Side chains at the interface of a minibinder and a GCN5 family acetyltransferase

The target is a bacterial GCN5 family acetyltransferase. Its site consists mostly of loop residues, with smaller contributions from helices and a strand. Every structure here is computed, and each effect on binding is a prediction drawn from the modelled interface, not a measurement.

Target sequence: MLIKSDDLTGDAIVALLQQHLRDMHLTSPPESVHALDLTGLRAADVSFWTLWLPLDAGQKQSGQTHAIQKQDELQLAGCGALKQLDSQSAEIKSMRTADHFRRQGIAAAMLKHLIAVARERGYQQLYLETGSMAFFEPARALYQRFGFEYCAPFADYVLDPNSVFMVKQLG

Starting minibinder, 65 residues: MSEAEILDEILRILERLIARVQNMLYGGRPSARERRILEMILRILYSLWYRVAKRRGGYRVSYSP

Computed backbone of the complex, before any changes:
Amino acid sequence: MLIKSDDLTGDAIVALLQQHLRDMHLTSPPESVHALDLTGLRAADVSFWTLWLPLDAGQKQSGQTHAIQKQDELQLAGCGALKQLDSQSAEIKSMRTADHFRRQGIAAAMLKHLIAVARERGYQQLYLETGSMAFFEPARALYQRFGFEYCAPFADYVLDPNSVFMVKQLG
Amino acid sequence: MSEAEILDEILRILERLIARVQNMLYGGRPSARERRILEMILRILYSLWYRVAKRRGGYRVSYSP
């Protein structure tokens, strides 16, 4: 498993983010979608990471020796971002797991990474916004397992019954 | 204290109360009866927030009953 900073130029990550935006617009009214597009993710206050797995990680090896995949061949499994809000706080953005890698702990691994980066940068709070609908319950449950609690809207967010806001205290 | 400043404080209080109810409802393990009560309270808090925001003016509201 490899997590790396990403400049958003690869075809795989562009396709994943386009699918992410489509899915957000299918599950929420347009005014409730807060996902960043590529321009927003390239902003100076945003740091972006991708998570990569060996090419055969999504399925069992059949035992074919001459069909061996090279260990340095990787496929995109997920992504996530941090947007700085101020000197003491950041927001998690663009958390996405590729569909055929779901239920393999990809989101948890990315979340652990983002929390570690936030601590290294000295942030005192780490925030997020996600949907209130049933579709988003697995994400809310994941964040709660990592110590996020519900909070009032932060930054420029306004109250929206389709959104919930969560915060993790760091330090 | 101006009316606008008072209404802004009421909005902040309502937002904190909404978060508290969300933590009880989603972060706790309410009984079926407790869940119904918390859901009712949450709807009331959103409705109150909307009414105060409308009276305050200048807010872009994403929720409308």
């Amino acid at each position: 498993m490899l997590i790396k900073s990403d400049d958003l130029t690869g075809d795989a990550i562009v396709a994943l983010l386009q699918q992410h935006l489509r899915d957000m617009h299918l599950t929420s009214p347009p005014e409730s979608v807060h996902a960043l597009d590529l321009t927003g993710l390239r902003a100076a206050d945003v740091s972006f990471w991708t998570l990569w797995l060996p090419l055969d990680a999504g399925q069992k090896q059949s035992g074919q020796t001459h069909a061996i995949q090279k260990q340095d061949e990787l496929q995109l499994a997920g992504c996530g971002a941090l947007k700085q809000l101020d000197s003491q706080s950041a927001e998690i953005k663009s958390m996405r797991t590729a569909d055929h890698f779901r239920r393999q702990g990809i989101a948890a691994a990315m979340l652990k990474h983002l929390i570690a980066v936030a601590r290294e940068r000295g942030y005192q709070q780490l925030y997020l916004e996600t949907g209130s609908m049933a579709f988003f319950e697995p994400a809310r449950a994941l964040y709660q397992r990592f110590g996020f609690e519900y909070c009032a809207p932060f930054a420029d967010y306004v109250l929206d019954p389709n959104s919930v806001f969560m915060v993790k205290q760091l330090g | 204290m101006s009316e606008a400043e008072i209404l802004d404080e009421i909005l902040r209080i309502l937002e904190r109360l909404i978060a508290r109810v969300q933590n009880m409802l989603y972060g706790g393990r309410p009984s079926a009866r407790e869940r119904r009560i918390l859901e009712m309270i949450l709807r009331i808090l959103y409705s109150l927030w909307y009414r105060v925001a409308k009276r305050r003016g200048g807010y872009r509201v994403s929720y409308s009953p």

In the starting model, the binder's first helix sets Glu15 against target Pro153, Ile18 against Leu159, Ala19 against Cys151, and Gln22, Asn23 and Tyr26 around Tyr150. From its second helix, Tyr46 and Trp49 meet target Leu159, while Tyr46 and the loop residue Tyr63 meet target Pro161. Each variant is made from the best design so far, called the reference, and all substitutions are in the binder.

1. Is the Asn23→Leu variant predicted to bind less or more avidly than the reference? Far less avidly. Asn23 lies against target Tyr150 and hydrogen-bonds to its backbone, whereas with leucine the binder cannot be placed reliably. Leucine's side chain cannot form that bond, though the trouble may instead be a poor fit of its branched shape.

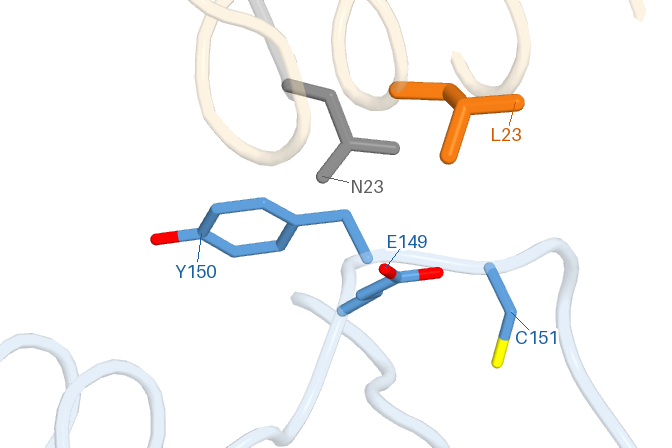
Asn23→Leu beside target Glu149, Tyr150 and Cys151, with the old side chain gray, the new one orange and target residues blue. Dashes in these pictures mark polar contacts in a single prediction; the text counts only contacts that most of the models share.

2. How does a variant with Ile18→Lys, Ala19→Gly and Tyr46→Arg compare in predicted affinity? It falls far short of the reference. The original residues cover target Leu159, Cys151 and Pro161, and the variant has no dependable binding position. Charges probably suit this nonpolar surface poorly, and glycine may loosen the helix, but the effects cannot be separated.

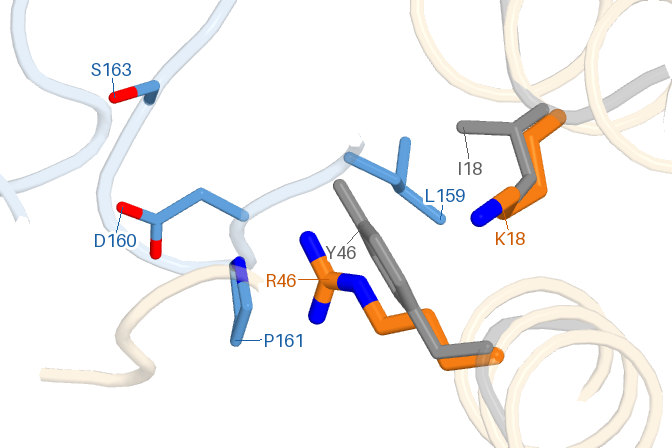
Tyr46→Arg and Ile18→Lys laid onto the earlier pose, near target Leu159, Asp160, Pro161 and Ser163.

3. Is Ser62→Arg a favourable change for predicted binding? Yes, favourable, and this variant becomes the reference. Serine and arginine both only graze target Val158 from the binder's loop, so the contacts do not explain the gain.

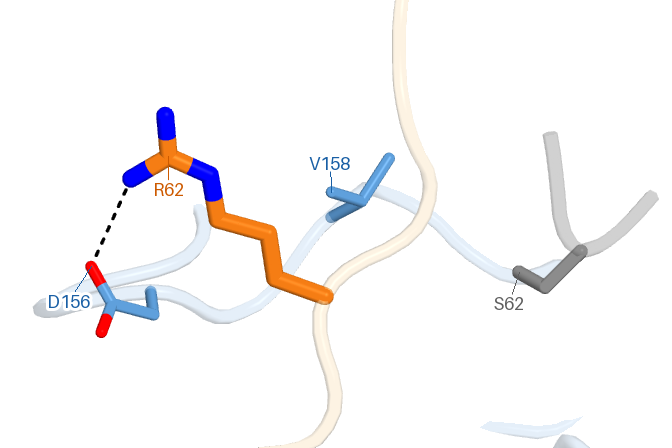
Ser62→Arg near target Asp156 and Val158, with the old binder laid onto the new pose.

4. If we swap in Arg60→Leu, does the modelled binder hold on any differently? Yes, it loses much of its predicted hold. Arg60, also in the loop, only brushes target Val158, yet with leucine the binder's placement becomes uncertain. So faint a contact leaves the large loss unexplained.

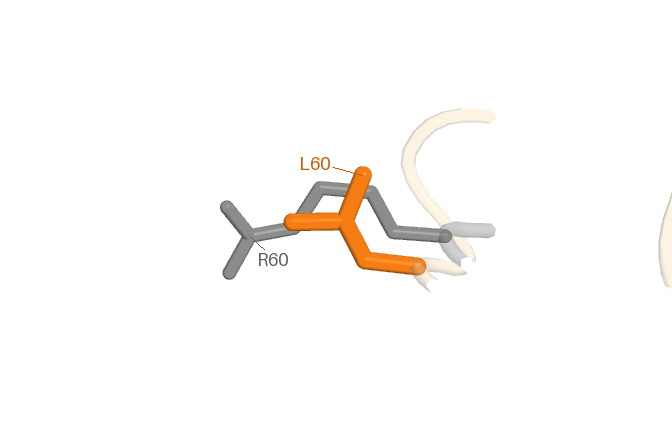
Arg60→Leu, with no target residue close enough to be drawn.

5. Should we expect the Pro65→Glu variant to bind less or more avidly? Less avidly, by the prediction. Neither residue keeps a contact with the target. Proline's rigid ring may steady the end of the chain, but that is conjecture.

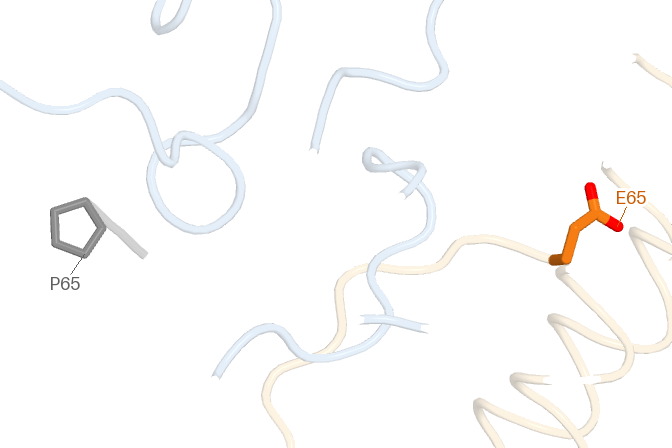
Pro65→Glu, with the old binder laid onto the new pose and no target residue in drawing range.

6. Where do Tyr26→His, Gly27→His and Val61→Tyr together leave the computed affinity? Far below that of the reference. Beforehand, Tyr26 rests on target Tyr150, Gly27 skims target Gln144, and Val61 has no lasting contact. Afterwards no convincing complex emerges. A smaller ring at position 26 or added bulk at 27 could be responsible, though no substitution is isolated.

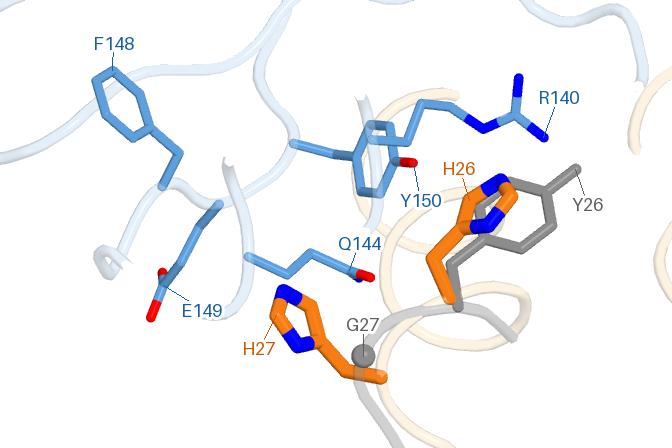
Tyr26→His and Gly27→His near target Arg140, Gln144, Phe148, Glu149 and Tyr150.

7. Does the prediction count Trp49→Leu as favourable for binding? No, strongly unfavourable. Trp49 presses against target Leu159, and with leucine the binder finds no well-defined position. Leucine is hydrophobic too, which suggests that the breadth of the tryptophan ring matters.

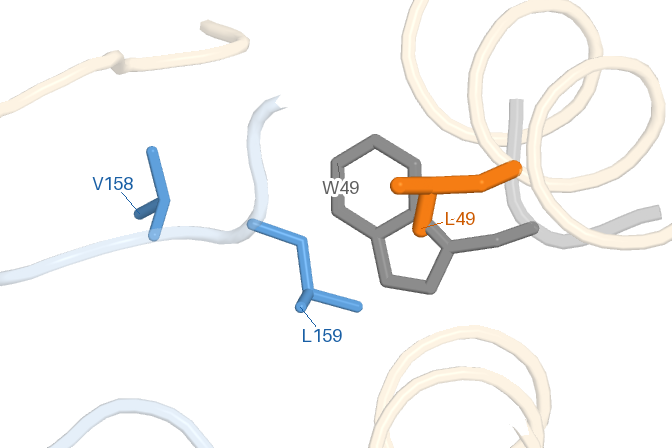
Trp49→Leu beside target Val158 and Leu159.

8. With Ser64→Gln in place, does the predicted grip change? Not really; it is about the same, and the reference stays. Ser64 has no regular partner on the target, while glutamine lightly touches target Ala155 and the binder shifts position. That glancing contact apparently adds little.

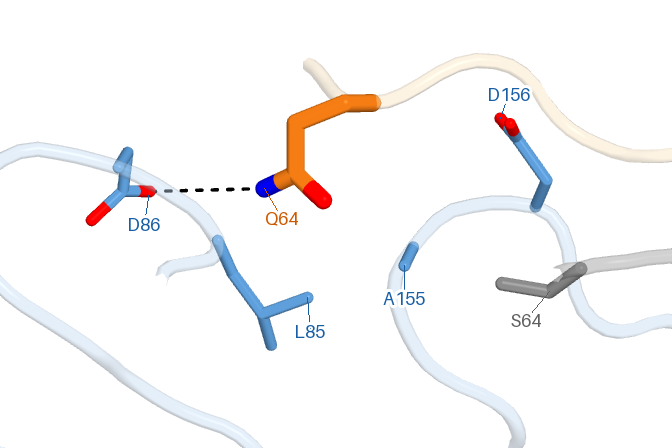
Ser64→Gln near target Leu85, Asp86, Ala155 and Asp156, with the old binder laid onto the new pose.

9. Is a variant carrying Tyr26→Leu, Gly27→His and Arg62→Ile predicted to bind less or more avidly? Far less avidly. In the reference, Tyr26 leans on target Tyr150, while Gly27 and Arg62 just reach target Gln144 and Val158. The variant cannot be positioned with confidence. As in variant 6, positions 26 and 27 both change, which casts suspicion on that pair without clearing position 62.

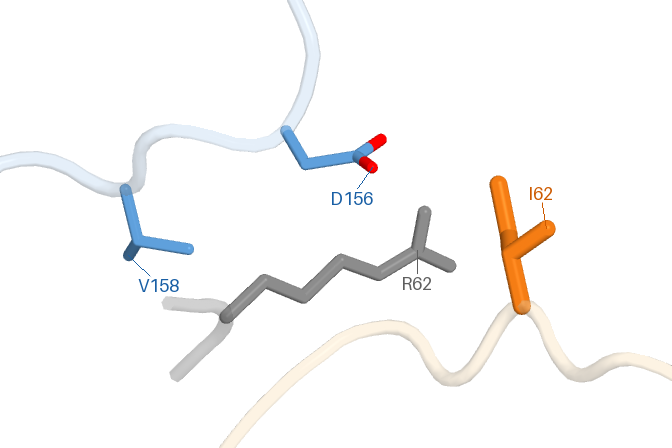
Arg62→Ile laid onto the earlier pose, near target Asp156 and Val158.

10. How does the Trp49→Asp variant compare in expected affinity? It falls far short of the reference. The tryptophan's contact with target Leu159 gives way to an unreliable model of the complex. Aspartate is small and charged, but since leucine also fares badly, losing the large ring is the likelier common cause.

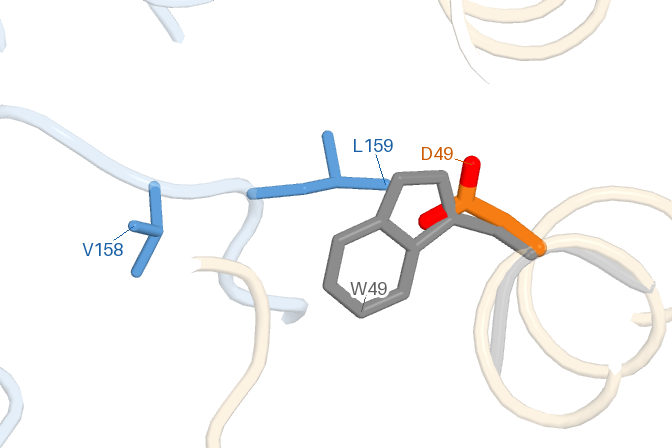
Trp49→Asp beside target Val158 and Leu159.

11. Would you call Gly27→Ser favourable for modelled binding? No, it is predicted to be unfavourable. Glycine only grazes target Gln144, whereas serine sits against it. More contact need not help: a side chain here may keep the helix from settling close to the target.

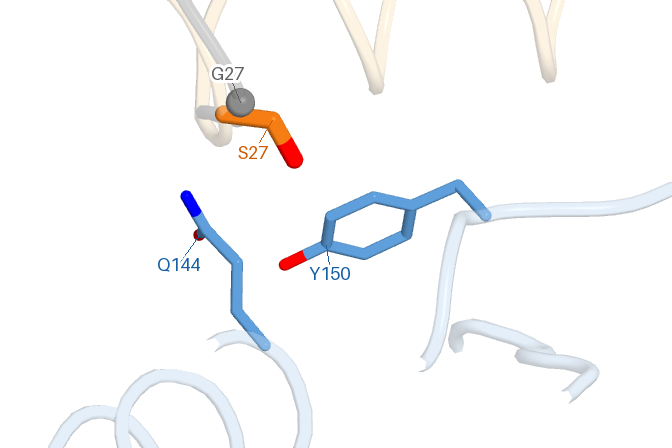
Gly27→Ser near target Gln144 and Tyr150.

12. If we introduce Val61→Ile, does the binder's computed hold differ? Yes, it is predicted to hold on better, and this becomes the reference. Neither residue touches the target consistently, so contacts at this position give no explanation. The extra methylene group may influence how the loop sits.

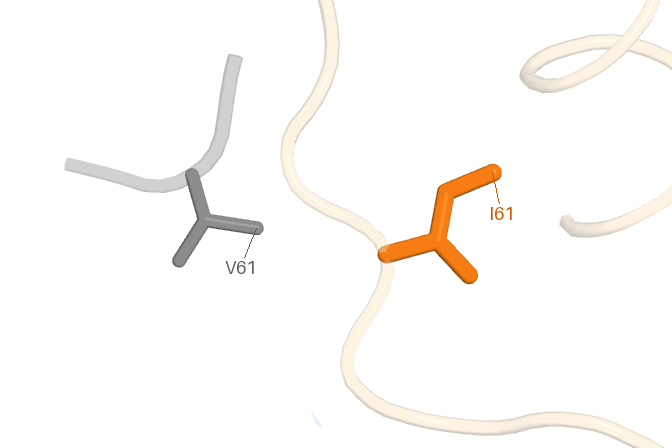
Val61→Ile, with the old binder laid onto the new pose and no target residue near enough to show.

13. Does the Ile18→Val variant bind less or more avidly in the model? More avidly, and valine is carried forward. Both residues nestle against target Leu159, so the shorter one may simply fit more comfortably. The gain comes even though binder Arg62 loses interactions it has in the preceding reference: a hydrogen bond to the backbone of target Glu31, and a salt bridge and packing with target Asp160.

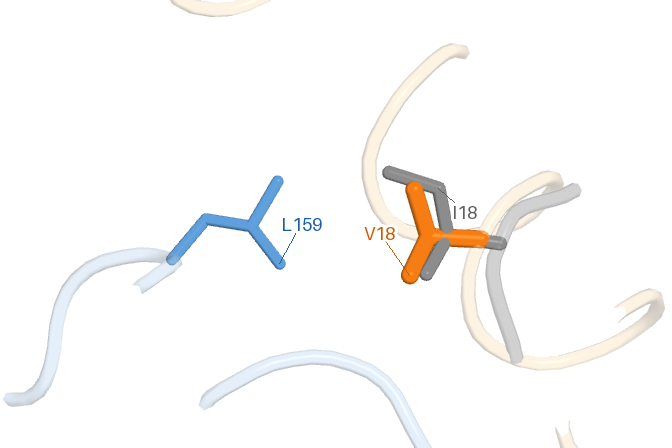
Ile18→Val beside target Leu159.

14. How does the predicted affinity of the Asn23→Met variant compare? It matches the reference closely, and methionine is not adopted. The hydrogen bond to target Tyr150 disappears, leaving only a faint touch. Meanwhile binder Gln22 gains contact with target Val164, and binder Tyr26 with Ser132 and Val164, perhaps in compensation. The bond thus seems dispensable, and flexible methionine may fit where leucine does not.

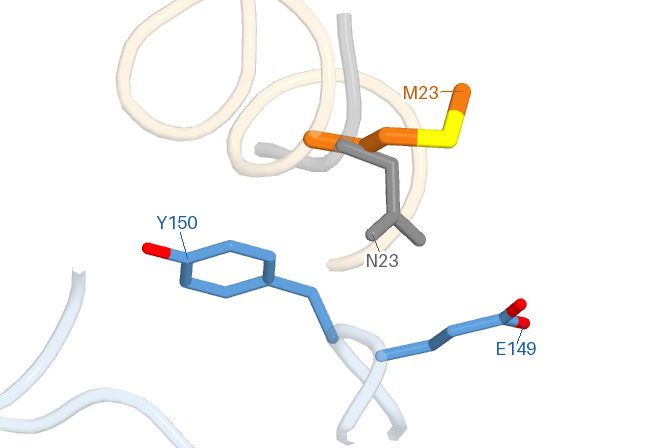
Asn23→Met beside target Glu149 and Tyr150.

15. Is Ser47→Ala expected to favour binding? It comes out neutral, neither helpful nor harmful, so serine stays. Neither residue engages the target steadily from this spot in the second helix, and alanine's preference for helices brings no evident benefit.

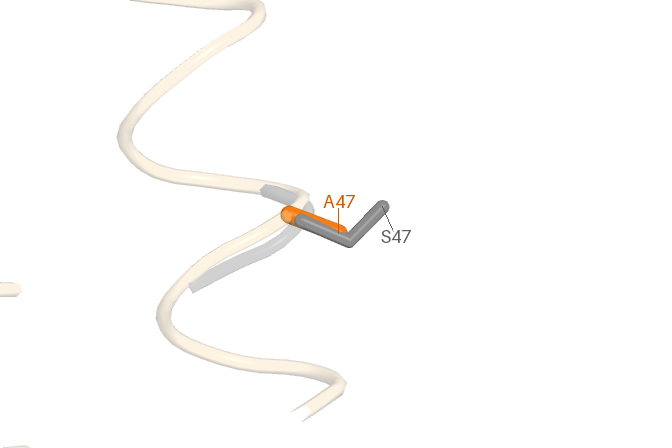
Ser47→Ala, with no target residue close enough to appear.

16. If we swap in Asn23→Ser, Arg36→Glu and Ser64→Glu, does the modelled hold change? Yes, the binder is predicted to hold on better, and all three are kept. Ser23 stays against target Tyr150 without asparagine's hydrogen bond, while positions 36 and 64 have no persistent contact before or after. Binder Gln22 gains contact with target Val164, and binder Tyr26 with Ser132 and Arg140. The smaller serine may let its neighbours settle in, but the credit belongs to the group.

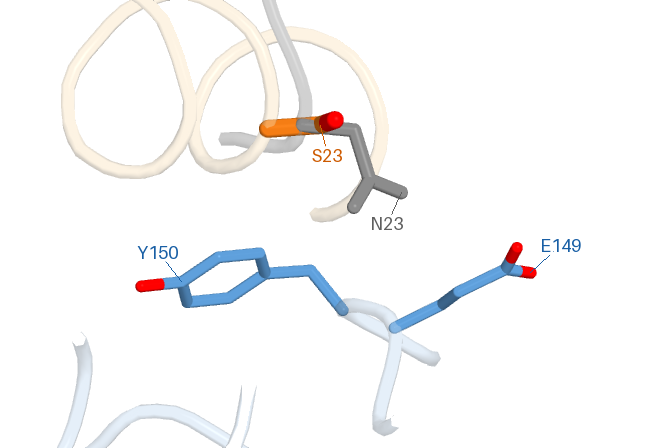
Asn23→Ser beside target Glu149 and Tyr150.

Variant 16 is the best design overall, with a confidently modelled interface and far better predicted binding than the start. It carries Ile18→Val, Asn23→Ser, Arg36→Glu, Val61→Ile, Ser62→Arg and Ser64→Glu.

Final sequence: MSEAEILDEILRILERLVARVQSMLYGGRPSAREREILEMILRILYSLWYRVAKRRGGYRIRYEP

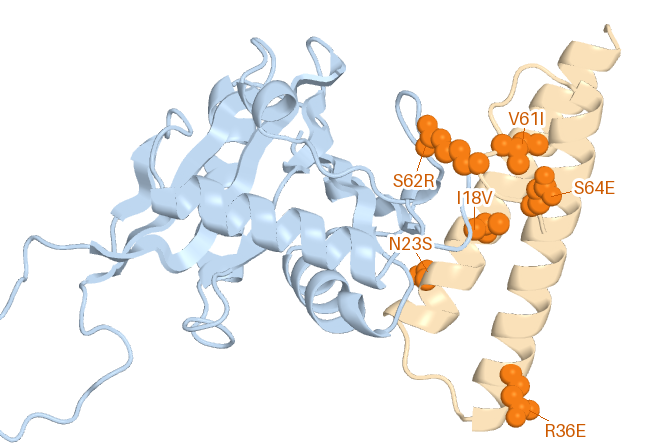
The whole final complex, with the target pale blue, the binder pale orange and side chains that differ from the start as orange spheres.

The predictions favour a binder that covers two neighbouring patches. Around target Val158, Leu159 and Pro161, they favour nonpolar and aromatic side chains: a compact valine at binder position 18, the large ring of Trp49, and Tyr46. Around target Tyr150, the best design uses Ala19, Gln22, a small serine at 23, and Tyr26, which also reaches target Ser132, Arg140 and Val164. Glycine is preferred at 27, where the backbone hydrogen-bonds to target Gln144. Binder Glu15 and Tyr63 add contacts with target Pro153 and Pro161, respectively, though like Gln22 they are never varied, and the evidence for Ala19, Ser23, Tyr26 and Tyr46 comes from combined substitutions.

In the binder's loop, the predictions favour Arg60, Ile61, Pro65 and Arg62, although of these only Arg62 ends up in steady contact with the target, at Glu31. They argue against shrinking Trp49, adding a side chain at 27 or placing leucine at 23, and, less certainly, against replacing Tyr26 or bringing charges onto the patch around target Leu159.